What a minibinder needs against an SRPBCC domain protein, edit by edit

Our target is an SRPBCC domain-containing protein, and the sequence here may be one domain of it.
Target sequence: MKTVRTEITIHAPAEKIWNILMDFEQYPYWNPFIKKISGEKKQHGKLEAFIQPEGQSGMRFRPTIQKYEPNREFQWLGNLWFSGIFDGRHSFKLIPLENGSTLFIHAEQFTGLLVTPLWRMLYAPTLKGFESMNVALKQRAETL
Our binder is a 64-residue minibinder, and it starts out like this.
Starting binder: EDEESSFLDFFNIDPLTKDDLREAIKIVFLVIDYYKKNGKEDSPSYKYAVEFFERLEKRYKELQ

In silico complex, binder last:
Amino acid sequence: MKTVRTEITIHAPAEKIWNILMDFEQYPYWNPFIKKISGEKKQHGKLEAFIQPEGQSGMRFRPTIQKYEPNREFQWLGNLWFSGIFDGRHSFKLIPLENGSTLFIHAEQFTGLLVTPLWRMLYAPTLKGFESMNVALKQRAETL
Amino acid sequence: EDEESSFLDFFNIDPLTKDDLREAIKIVFLVIDYYKKNGKEDSPSYKYAVEFFERLEKRYKELQ
Repeated sequence: MKTVRTEITIHAPAEKIWNILMDFEQYPYWNPFIKKISGEKKQHGKLEAFIQPEGQSGMRFRPTIQKYEPNREFQWLGNLWFSGIFDGRHSFKLIPLENGSTLFIHAEQFTGLLVTPLWRMLYAPTLKGFESMNVALKQRAETL
Repeated sequence: EDEESSFLDFFNIDPLTKDDLREAIKIVFLVIDYYKKNGKEDSPSYKYAVEFFERLEKRYKELQ
């Protein structure tokens, strides 16, 4: 198992950030990493997401929602080819802070046989994509 | 189409070492073999696996 995990403090309530994250139709206008996303917003709901790291082509993924906890956590699981080869568990977690701000945790857990040999090509683009999205989310939440 | 060609471009394999490539090639070969043995060679996933395998092998040979 290999993990990419980022954090950012956003000066907005968790509910406001959650509403931005759930407004899938607006993603093309603000999200520099997840360019498009659609699907059923519920546990076991099916998603379709177009992810394009900066300087790379994009790819379409069709993951399944694993956790859907309003204002707290949104997580999905996808794979390439079949389970156990290359699996990605993507998560958004919101932790309210005492000052009215929210800690946003953005993570991917990679599992499967291909993760280790591909790690050198996975880590940096994933990290950069997460950090770019985190900054854009912060800016949007703090200016709406 | 554009989405199929972007599969190869989405995975930038340039940072992979020769050892990384050798291991990845073995695993992708098993994926290809599974599709062949189960009669799924018409699937887009099979085609992606074959294309990825060929790109990994080409890069592996470049590093020799």
Every structure and every outcome you will hear about is computed, not measured, so take each effect on binding as a model's prediction.

Round one pairs Glu23Ile + Tyr34Phe, both on the binder's first helix. Glu23 rests against the target's Pro117, and Tyr34 against the target's Phe82. The pair ranks level with the starting design, which remains the current lead. Ile23 still meets Pro117 and Phe34 still meets Phe82. The tyrosine's hydroxyl had no recorded hydrogen bond to the target, so losing it probably costs little.

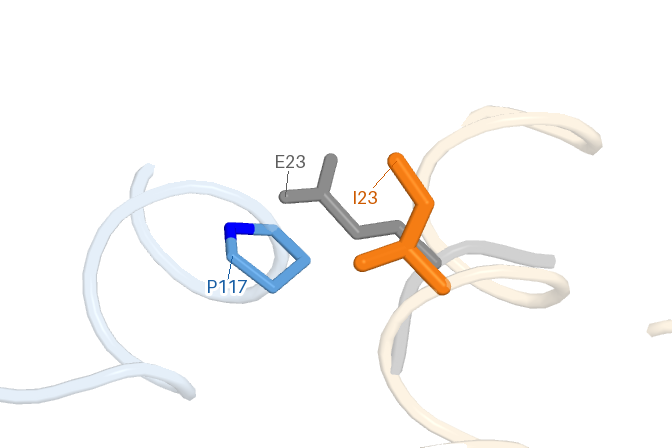
Glu23Ile beside the target's Pro117, with the old side chain gray, the new one orange and target residues blue. Throughout, dashed lines are the polar contacts of just the one model drawn; only those that persist from model to model count as bonds in the text.

Round two tries Glu23Ile + Ile27Thr + Tyr35Gln, again on the first helix. Ile27 sits on the target's Leu113 and Leu114, while Tyr35 covers the target's Trp81 and Phe82. This trio ranks lower than the current lead. Thr27 keeps both leucines and adds Ile85, but Gln35 only grazes Trp81. Losing an aromatic ring there is a plausible cause, though the round can't separate it from Ile27Thr.

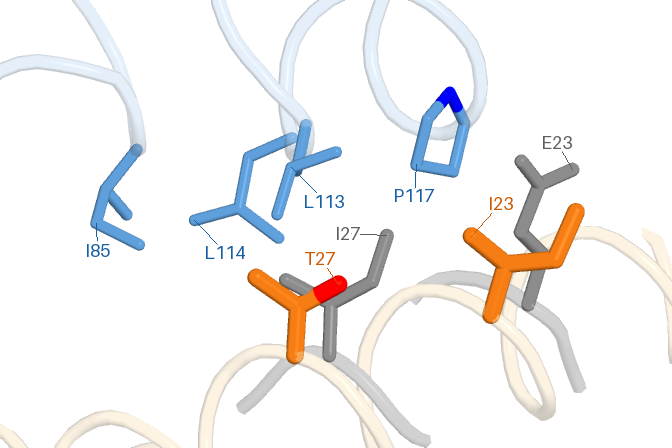
Ile27Thr and Glu23Ile, with the target's Ile85, Leu113, Leu114 and Pro117.

In round three the edits are Phe10Ile + Ser45Asp. Phe10, in the binder's long first loop, touches the target's Pro53, Gly58, Met59 and Phe61, and its backbone hydrogen-bonds to Gln56. Ser45, on the second helix, makes a backbone hydrogen bond to Trp81. By the score, nothing much changes, and the lead stands. Ile10 keeps only Pro53 and Met59, whereas Asp45 retains its backbone bond. Perhaps the large ring at position 10 was contributing little.

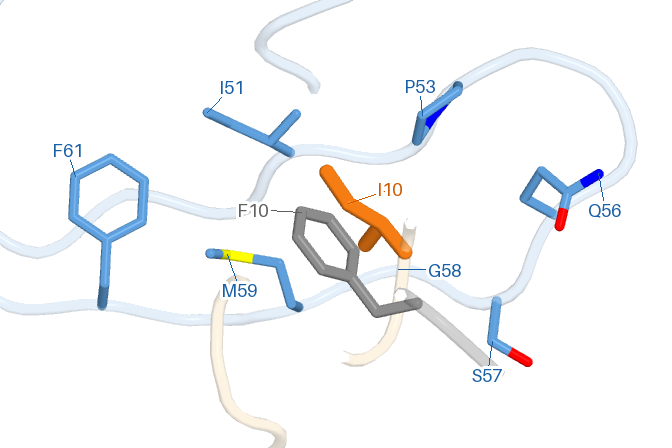
Phe10Ile near the target's Ile51, Pro53, Gln56, Ser57, Gly58, Met59 and Phe61.

Round four brings Pro15Asp + Val31Tyr. Loop residue Pro15 lies on the target's Arg120 and Met121; Val31, on the first helix, nestles against Trp81, Phe82 and Ile85. The double edit scores below the current lead. Asp15 now reaches Met121 but not Arg120, and Tyr31 gives up Trp81. A bulkier side chain may fit poorly at 31, but either edit could be to blame.

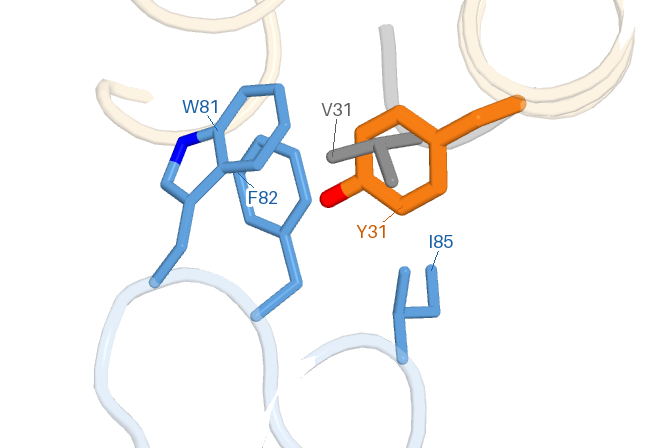
Val31Tyr with the target's Trp81, Phe82 and Ile85.

Round five is Glu3Asn + Phe10Gly + Asn38Gln. Glu3 forms a salt bridge with the target's Arg60, Phe10 has the contacts we just met, and Asn38 has no steady contact. Together these edits are predicted to boost binding, so Asn3, Gly10 and Gln38 all go forward in the new lead. Curiously, the edited positions themselves touch less: Asn3 skims Arg62 and Gly10 makes only light contacts. Nearby, the binder's Leu8 gains the target's Leu80 and Leu118. Removing bulk at position 10 may let the loop settle differently, but the contacts don't settle the matter.

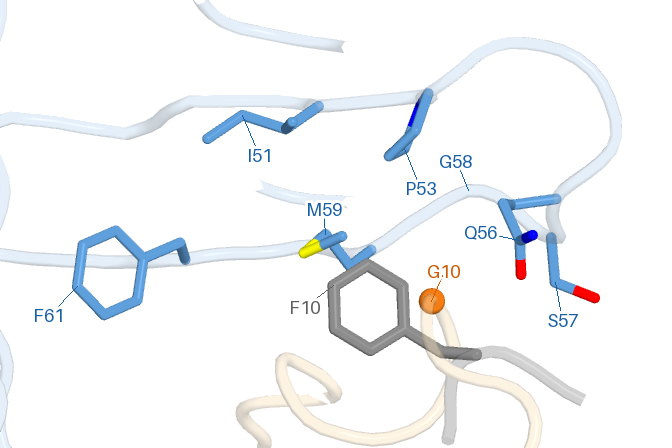
Phe10Gly with the target's Ile51, Pro53, Gln56, Ser57, Gly58, Met59 and Phe61.

Round six edits two greasy loop positions, Phe11Gln + Leu16Val. Phe11 sits among the target's Met121, Leu122 and Pro125; Leu16 meets Leu118, Arg120 and Met121. The result is far inferior to the lead by the score. Gln11 has no steady contact, Val16 holds only Met121, and the whole pose shifts. A polar side chain probably suits that nonpolar pocket badly, though the shorter Val16 may share the blame.

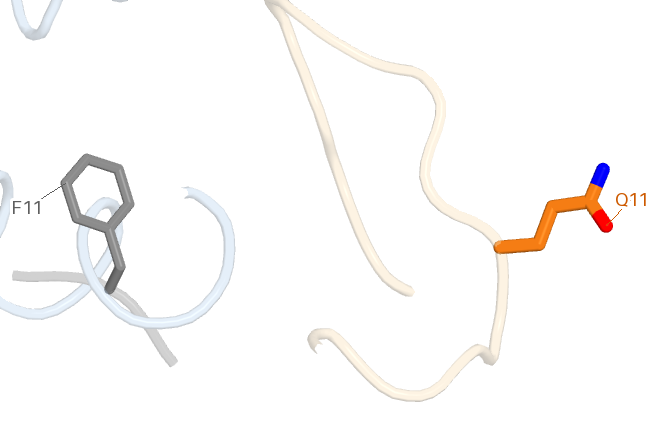
Phe11Gln, with the old binder laid onto the new pose and no target residue close enough to be drawn.

Round seven takes Leu16Ile + Ile27Pro. Leu16 has the three contacts just listed, and Ile27 still rests on Leu113 and Leu114. The pair is predicted to diminish binding. Ile16 loses Arg120, while Pro27 keeps both leucines. Proline tends to disrupt a helix, which may matter more here than the contacts do, but the two edits aren't separated.

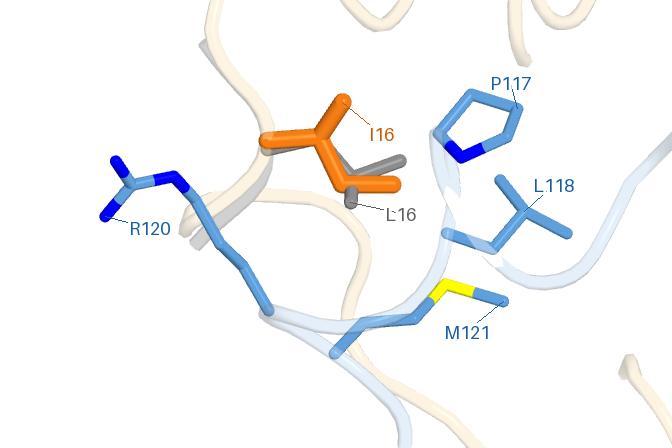
Leu16Ile with the target's Pro117, Leu118, Arg120 and Met121.

Round eight combines Glu4Met + Tyr34Arg. Glu4, in the loop, just grazes the target's Arg62, and Tyr34 lies on Phe82. This version ranks higher, and both edits join the current lead. Met4 now reaches Phe61, Gly78, Asn79, Leu80 and Phe86, while Arg34 keeps Phe82. The binder's Asp2 also gains Leu80 and Trp81, with a side-chain hydrogen bond to Trp81's backbone. A long nonpolar side chain likely suits the mostly nonpolar surface around position 4.

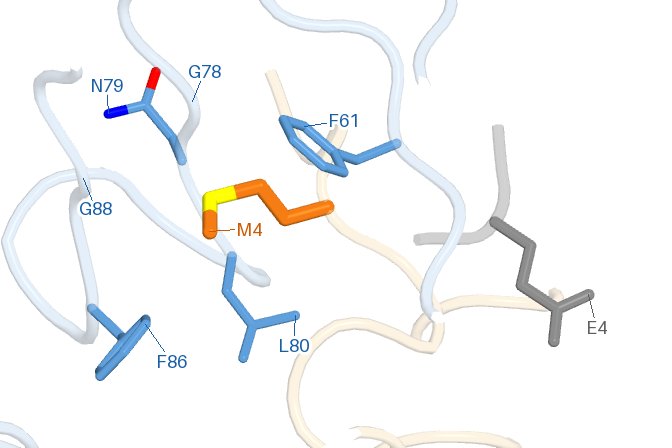
Glu4Met, with the old binder laid onto the new pose, near the target's Phe61, Gly78, Asn79, Leu80, Phe86 and Gly88.

Round nine is Phe11Tyr + Thr17Ser. In this lead Phe11 touches Met59, Met121, Leu122 and Pro125, and Thr17 touches Arg120. The score barely separates this version from the lead, which stays put. Tyr11 keeps all four contacts and adds a hydrogen bond to Thr126; Ser17 only brushes Arg120. Keeping the aromatic ring probably preserves most of what position 11 offers.

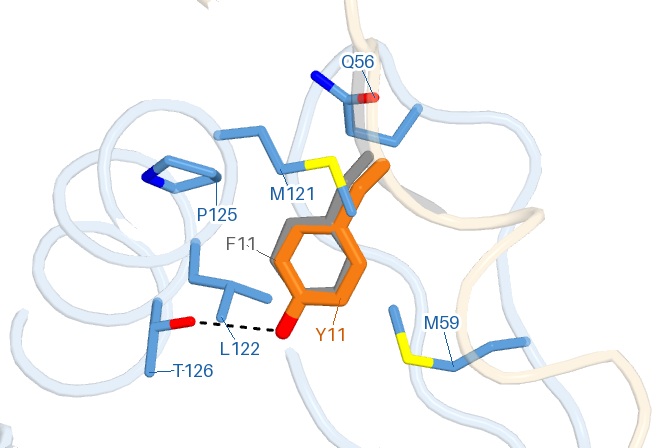
Phe11Tyr with the target's Gln56, Met59, Met121, Leu122, Pro125 and Thr126.

Round ten changes Phe7His + Pro15Gly + Phe52Gln. Phe7 meets the target's Met59, Phe61 and Phe86, Pro15 meets Arg120, and Phe52, on the second helix, meets Trp81 and Leu118. The trio scores below the lead. His7 keeps its three contacts, Gly15 makes only light ones, and Gln52 loses Leu118. Asp2 also lets go of Leu80 and Trp81. More polar side chains in nonpolar surroundings may be the problem, but three edits came together.

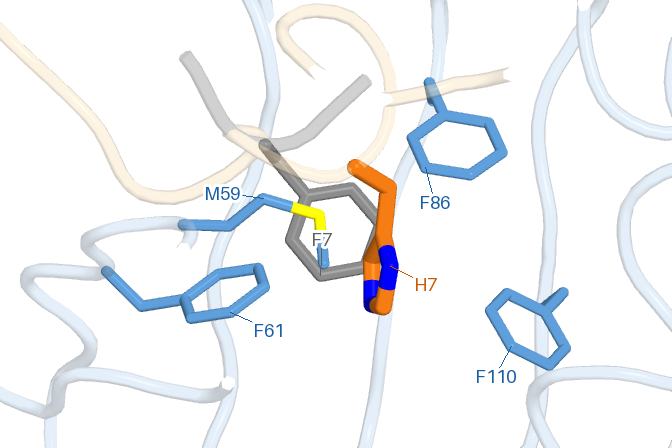
Phe7His with the target's Met59, Phe61, Phe86 and Phe110.

Round eleven, all on the first helix, is Asp20Glu + Ile27Val + Arg34Pro. Asp20 touches Pro117 and forms a salt bridge with the target's Arg120; Ile27 and Arg34 sit where we left them. It comes out inferior by the score. Yet Glu20 keeps the salt bridge, Val27 adds Ile85, and Pro34 still meets Phe82. Asp2's contacts disappear again. Proline inside a helix is a reasonable suspect, not a proven one.

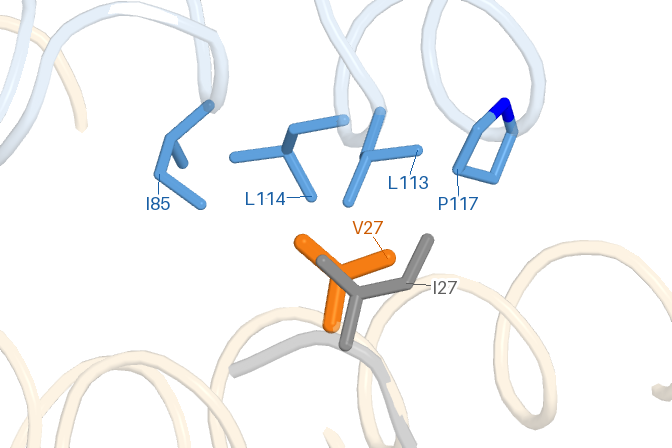
Ile27Val with the target's Ile85, Leu113, Leu114 and Pro117.

Round twelve tests Asp2Ser + Phe11Met. Asp2 holds Leu80 and Trp81, and Phe11 its usual four residues. The pair ranks lower than the lead. Ser2 keeps every contact Asp2 had, including the hydrogen bond, while Met11 loses Met59 and Pro125. That points toward position 11, where methionine lacks the aromatic ring.

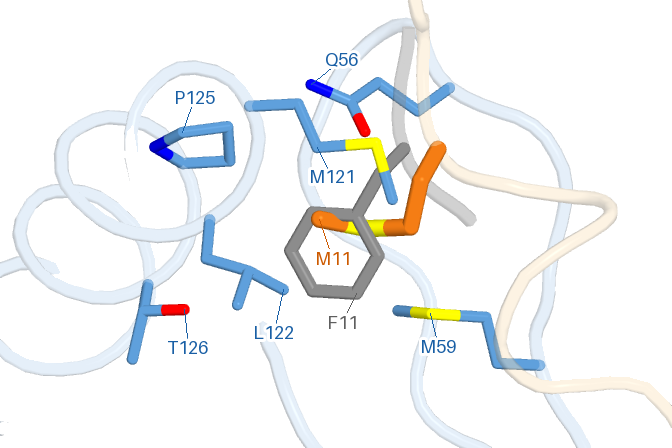
Phe11Met with the target's Gln56, Met59, Met121, Leu122, Pro125 and Thr126.

Round thirteen is Ser6Asn + Leu16Phe + Ile27Val. Ser6's side chain hydrogen-bonds to the backbone of the target's Arg60, and Leu16 and Ile27 keep their familiar neighbors. Predicted binding falls a long way. Asn6 loses that bond, Phe16 loses Arg120, Val27 gains Ile85, and Asp2 loses Leu80 and Trp81. Phenylalanine may be too bulky at 16, but the lost Ser6 bond could matter as well.

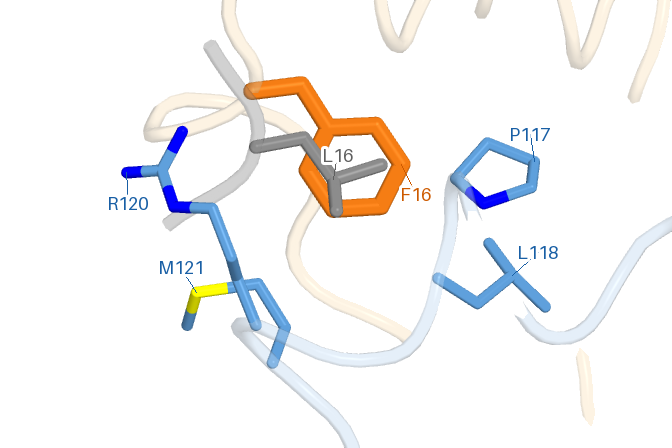
Leu16Phe with the target's Pro117, Leu118, Arg120 and Met121.

Round fourteen repeats one of those edits in new company: Asp9Glu + Leu16Phe + Phe52Arg. Asp9 only skims the target's Ser57, while Leu16 and Phe52 both touch Leu118, among others. This one, too, lands far below the lead. Glu9 behaves like Asp9, Phe16 again misses Arg120, and Arg52 keeps Trp81 but not Leu118. The binder's Phe11 and Ile13 both lose Met121. Bulk at 16 is again a suspect, alongside a charge at 52.

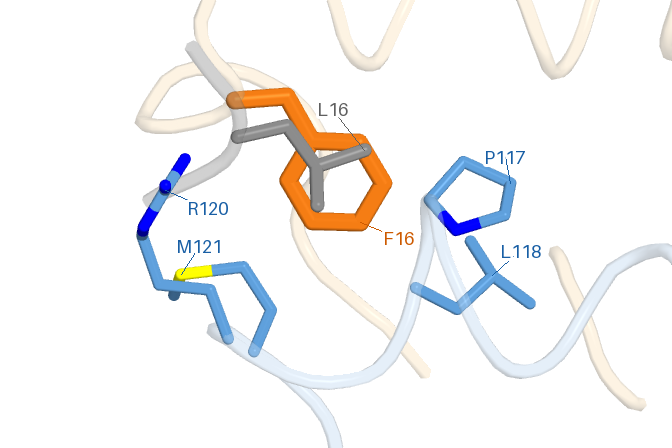
Leu16Phe, this time alongside other edits, with the target's Pro117, Leu118, Arg120 and Met121.

Round fifteen offers Asn3Tyr + Arg34Tyr + Ala49Met. Asn3 is now well connected: both its backbone and its side chain hydrogen-bond to the backbones of the target's Arg62 and Asn79. Arg34 touches Phe82, and Ala49 touches Trp81. The set is predicted to diminish binding. Tyr3 keeps only a packing contact with Arg62, while Tyr34 and Met49 hold their partners. Losing asparagine's small polar side chain is the likeliest cost, with Ala49Met not excluded.

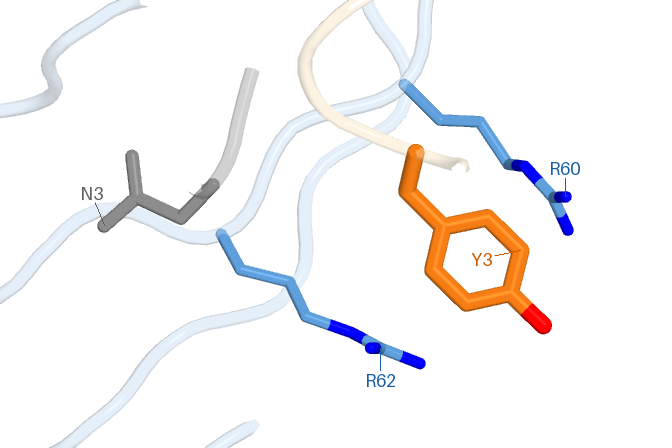
Asn3Tyr, with the old binder laid onto the new pose, near the target's Arg60 and Arg62.

Round sixteen is Ile13Leu + Arg34Ala. Ile13, in the loop, sits on Met121, and Arg34 on Phe82. The score puts this version about even with the lead, which doesn't move. Both new residues keep their contacts. Leucine and isoleucine are similar in size and greasiness, so an even result is unsurprising.

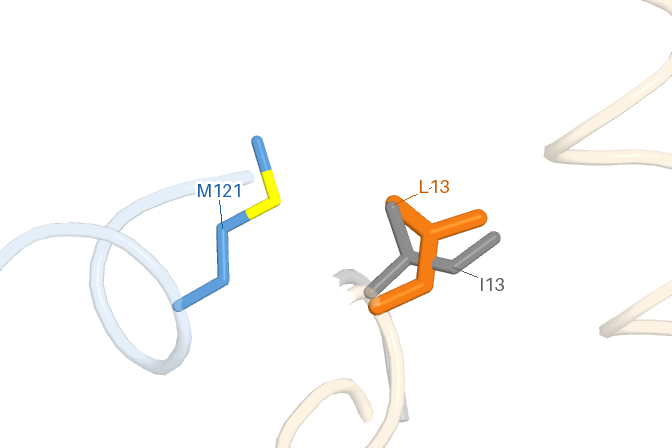
Ile13Leu with the target's Met121.

Round seventeen makes Glu1Gln + Leu8Val + Phe52Arg. Glu1 grazes Asn79 and Trp81, Leu8 fills a space among Leu80, Phe86, Leu118 and Met121, and Phe52 is as before. The trio ranks lower. Gln1 has no steady contact, Val8 retains only Met121, and Arg52 again loses Leu118. Valine is probably too short at position 8, though Phe52Arg may also contribute.

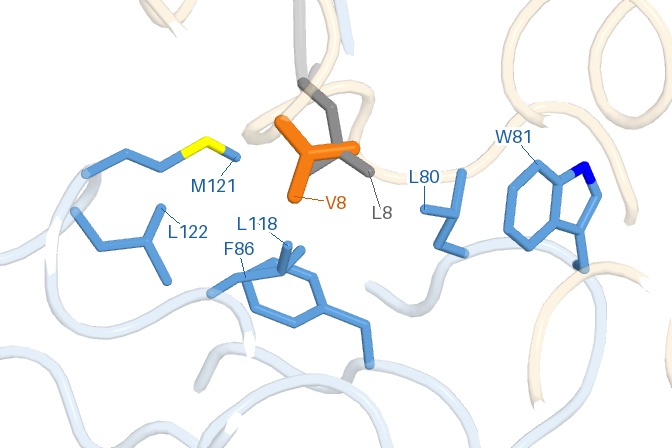
Leu8Val with the target's Leu80, Trp81, Phe86, Leu118, Met121 and Leu122.

Round eighteen puts Asp2Ser + Phe11Tyr together, at positions whose contacts we know. It finishes roughly level with the lead. Ser2 keeps Trp81 and the hydrogen bond but loses Leu80; Tyr11 keeps its four neighbors and bonds to Thr126. Set this beside round twelve, which had the same Asp2Ser: the comparison favors tyrosine over methionine at 11, consistent with a need for an aromatic ring.

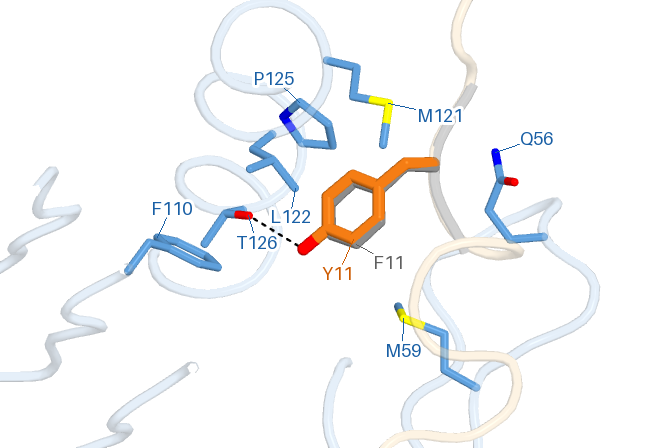
Phe11Tyr, here paired with Asp2Ser, with the target's Gln56, Met59, Phe110, Met121, Leu122, Pro125 and Thr126.

Round nineteen is Asp2Asn + Gly10Ile + Asp20Leu. Asp2 holds Leu80 and Trp81, Gly10 makes only light contacts, and Asp20 has its salt bridge with Arg120. The outcome is far below the lead. Asn2 drifts to graze Arg60 and Arg62, Ile10 packs on Gln56, Ser57 and Met59, and Leu20 keeps Pro117 without the salt bridge. Losing the negative charge opposite Arg120 is one likely cost, but three edits changed at once.

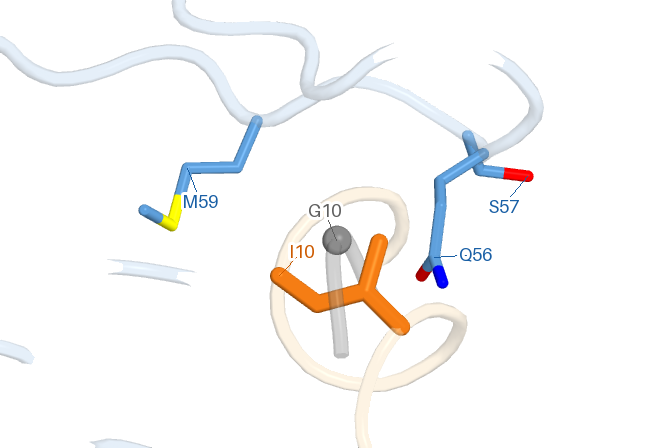
Gly10Ile with the target's Gln56, Ser57 and Met59.

So the overall best is the lead from round eight, which is predicted to bind better than the starting design. It carries Glu3Asn, Glu4Met, Phe10Gly, Tyr34Arg and Asn38Gln.
Final binder: EDNMSSFLDGFNIDPLTKDDLREAIKIVFLVIDRYKKQGKEDSPSYKYAVEFFERLEKRYKELQ

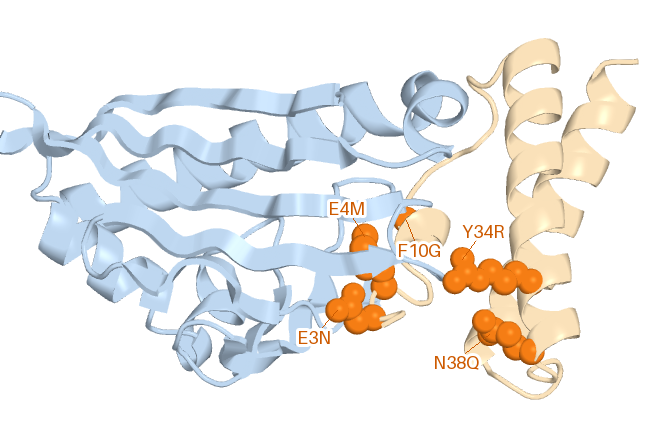
The whole final complex, target pale blue and binder pale orange, with the side chains that differ from the start as orange spheres.

What does this target want from a binder? The predictions favor a greasy first loop. Position 11 wants an aromatic ring, Phe or Tyr, against Met59, Met121, Leu122 and Pro125. Position 16 seems to want leucine: valine, isoleucine and phenylalanine all came with losses, though never alone. Leucine at 8 and methionine at 4 suit the nonpolar patch around Leu80 and Phe86, and position 13 accepts either isoleucine or leucine.

Polar groups earn their place at particular spots. Asparagine at 3 can bond to the backbones of Arg62 and Asn79, and an acid at 20 can pair with Arg120. Position 2 tolerates aspartate or serine, both able to reach Trp81's backbone. On the helices, keep Tyr35 and Phe52 as the safer choices over Trp81. Position 34 is forgiving, with Tyr, Phe, Arg and Ala all keeping Phe82.

What to avoid, with the doubt that comes from bundled edits: polar side chains at 11 and probably 52, proline within the first helix, and extra bulk at 16 and perhaps 31. And more contact isn't always better: glycine at 10 touches little, yet it belongs to the best-ranked design.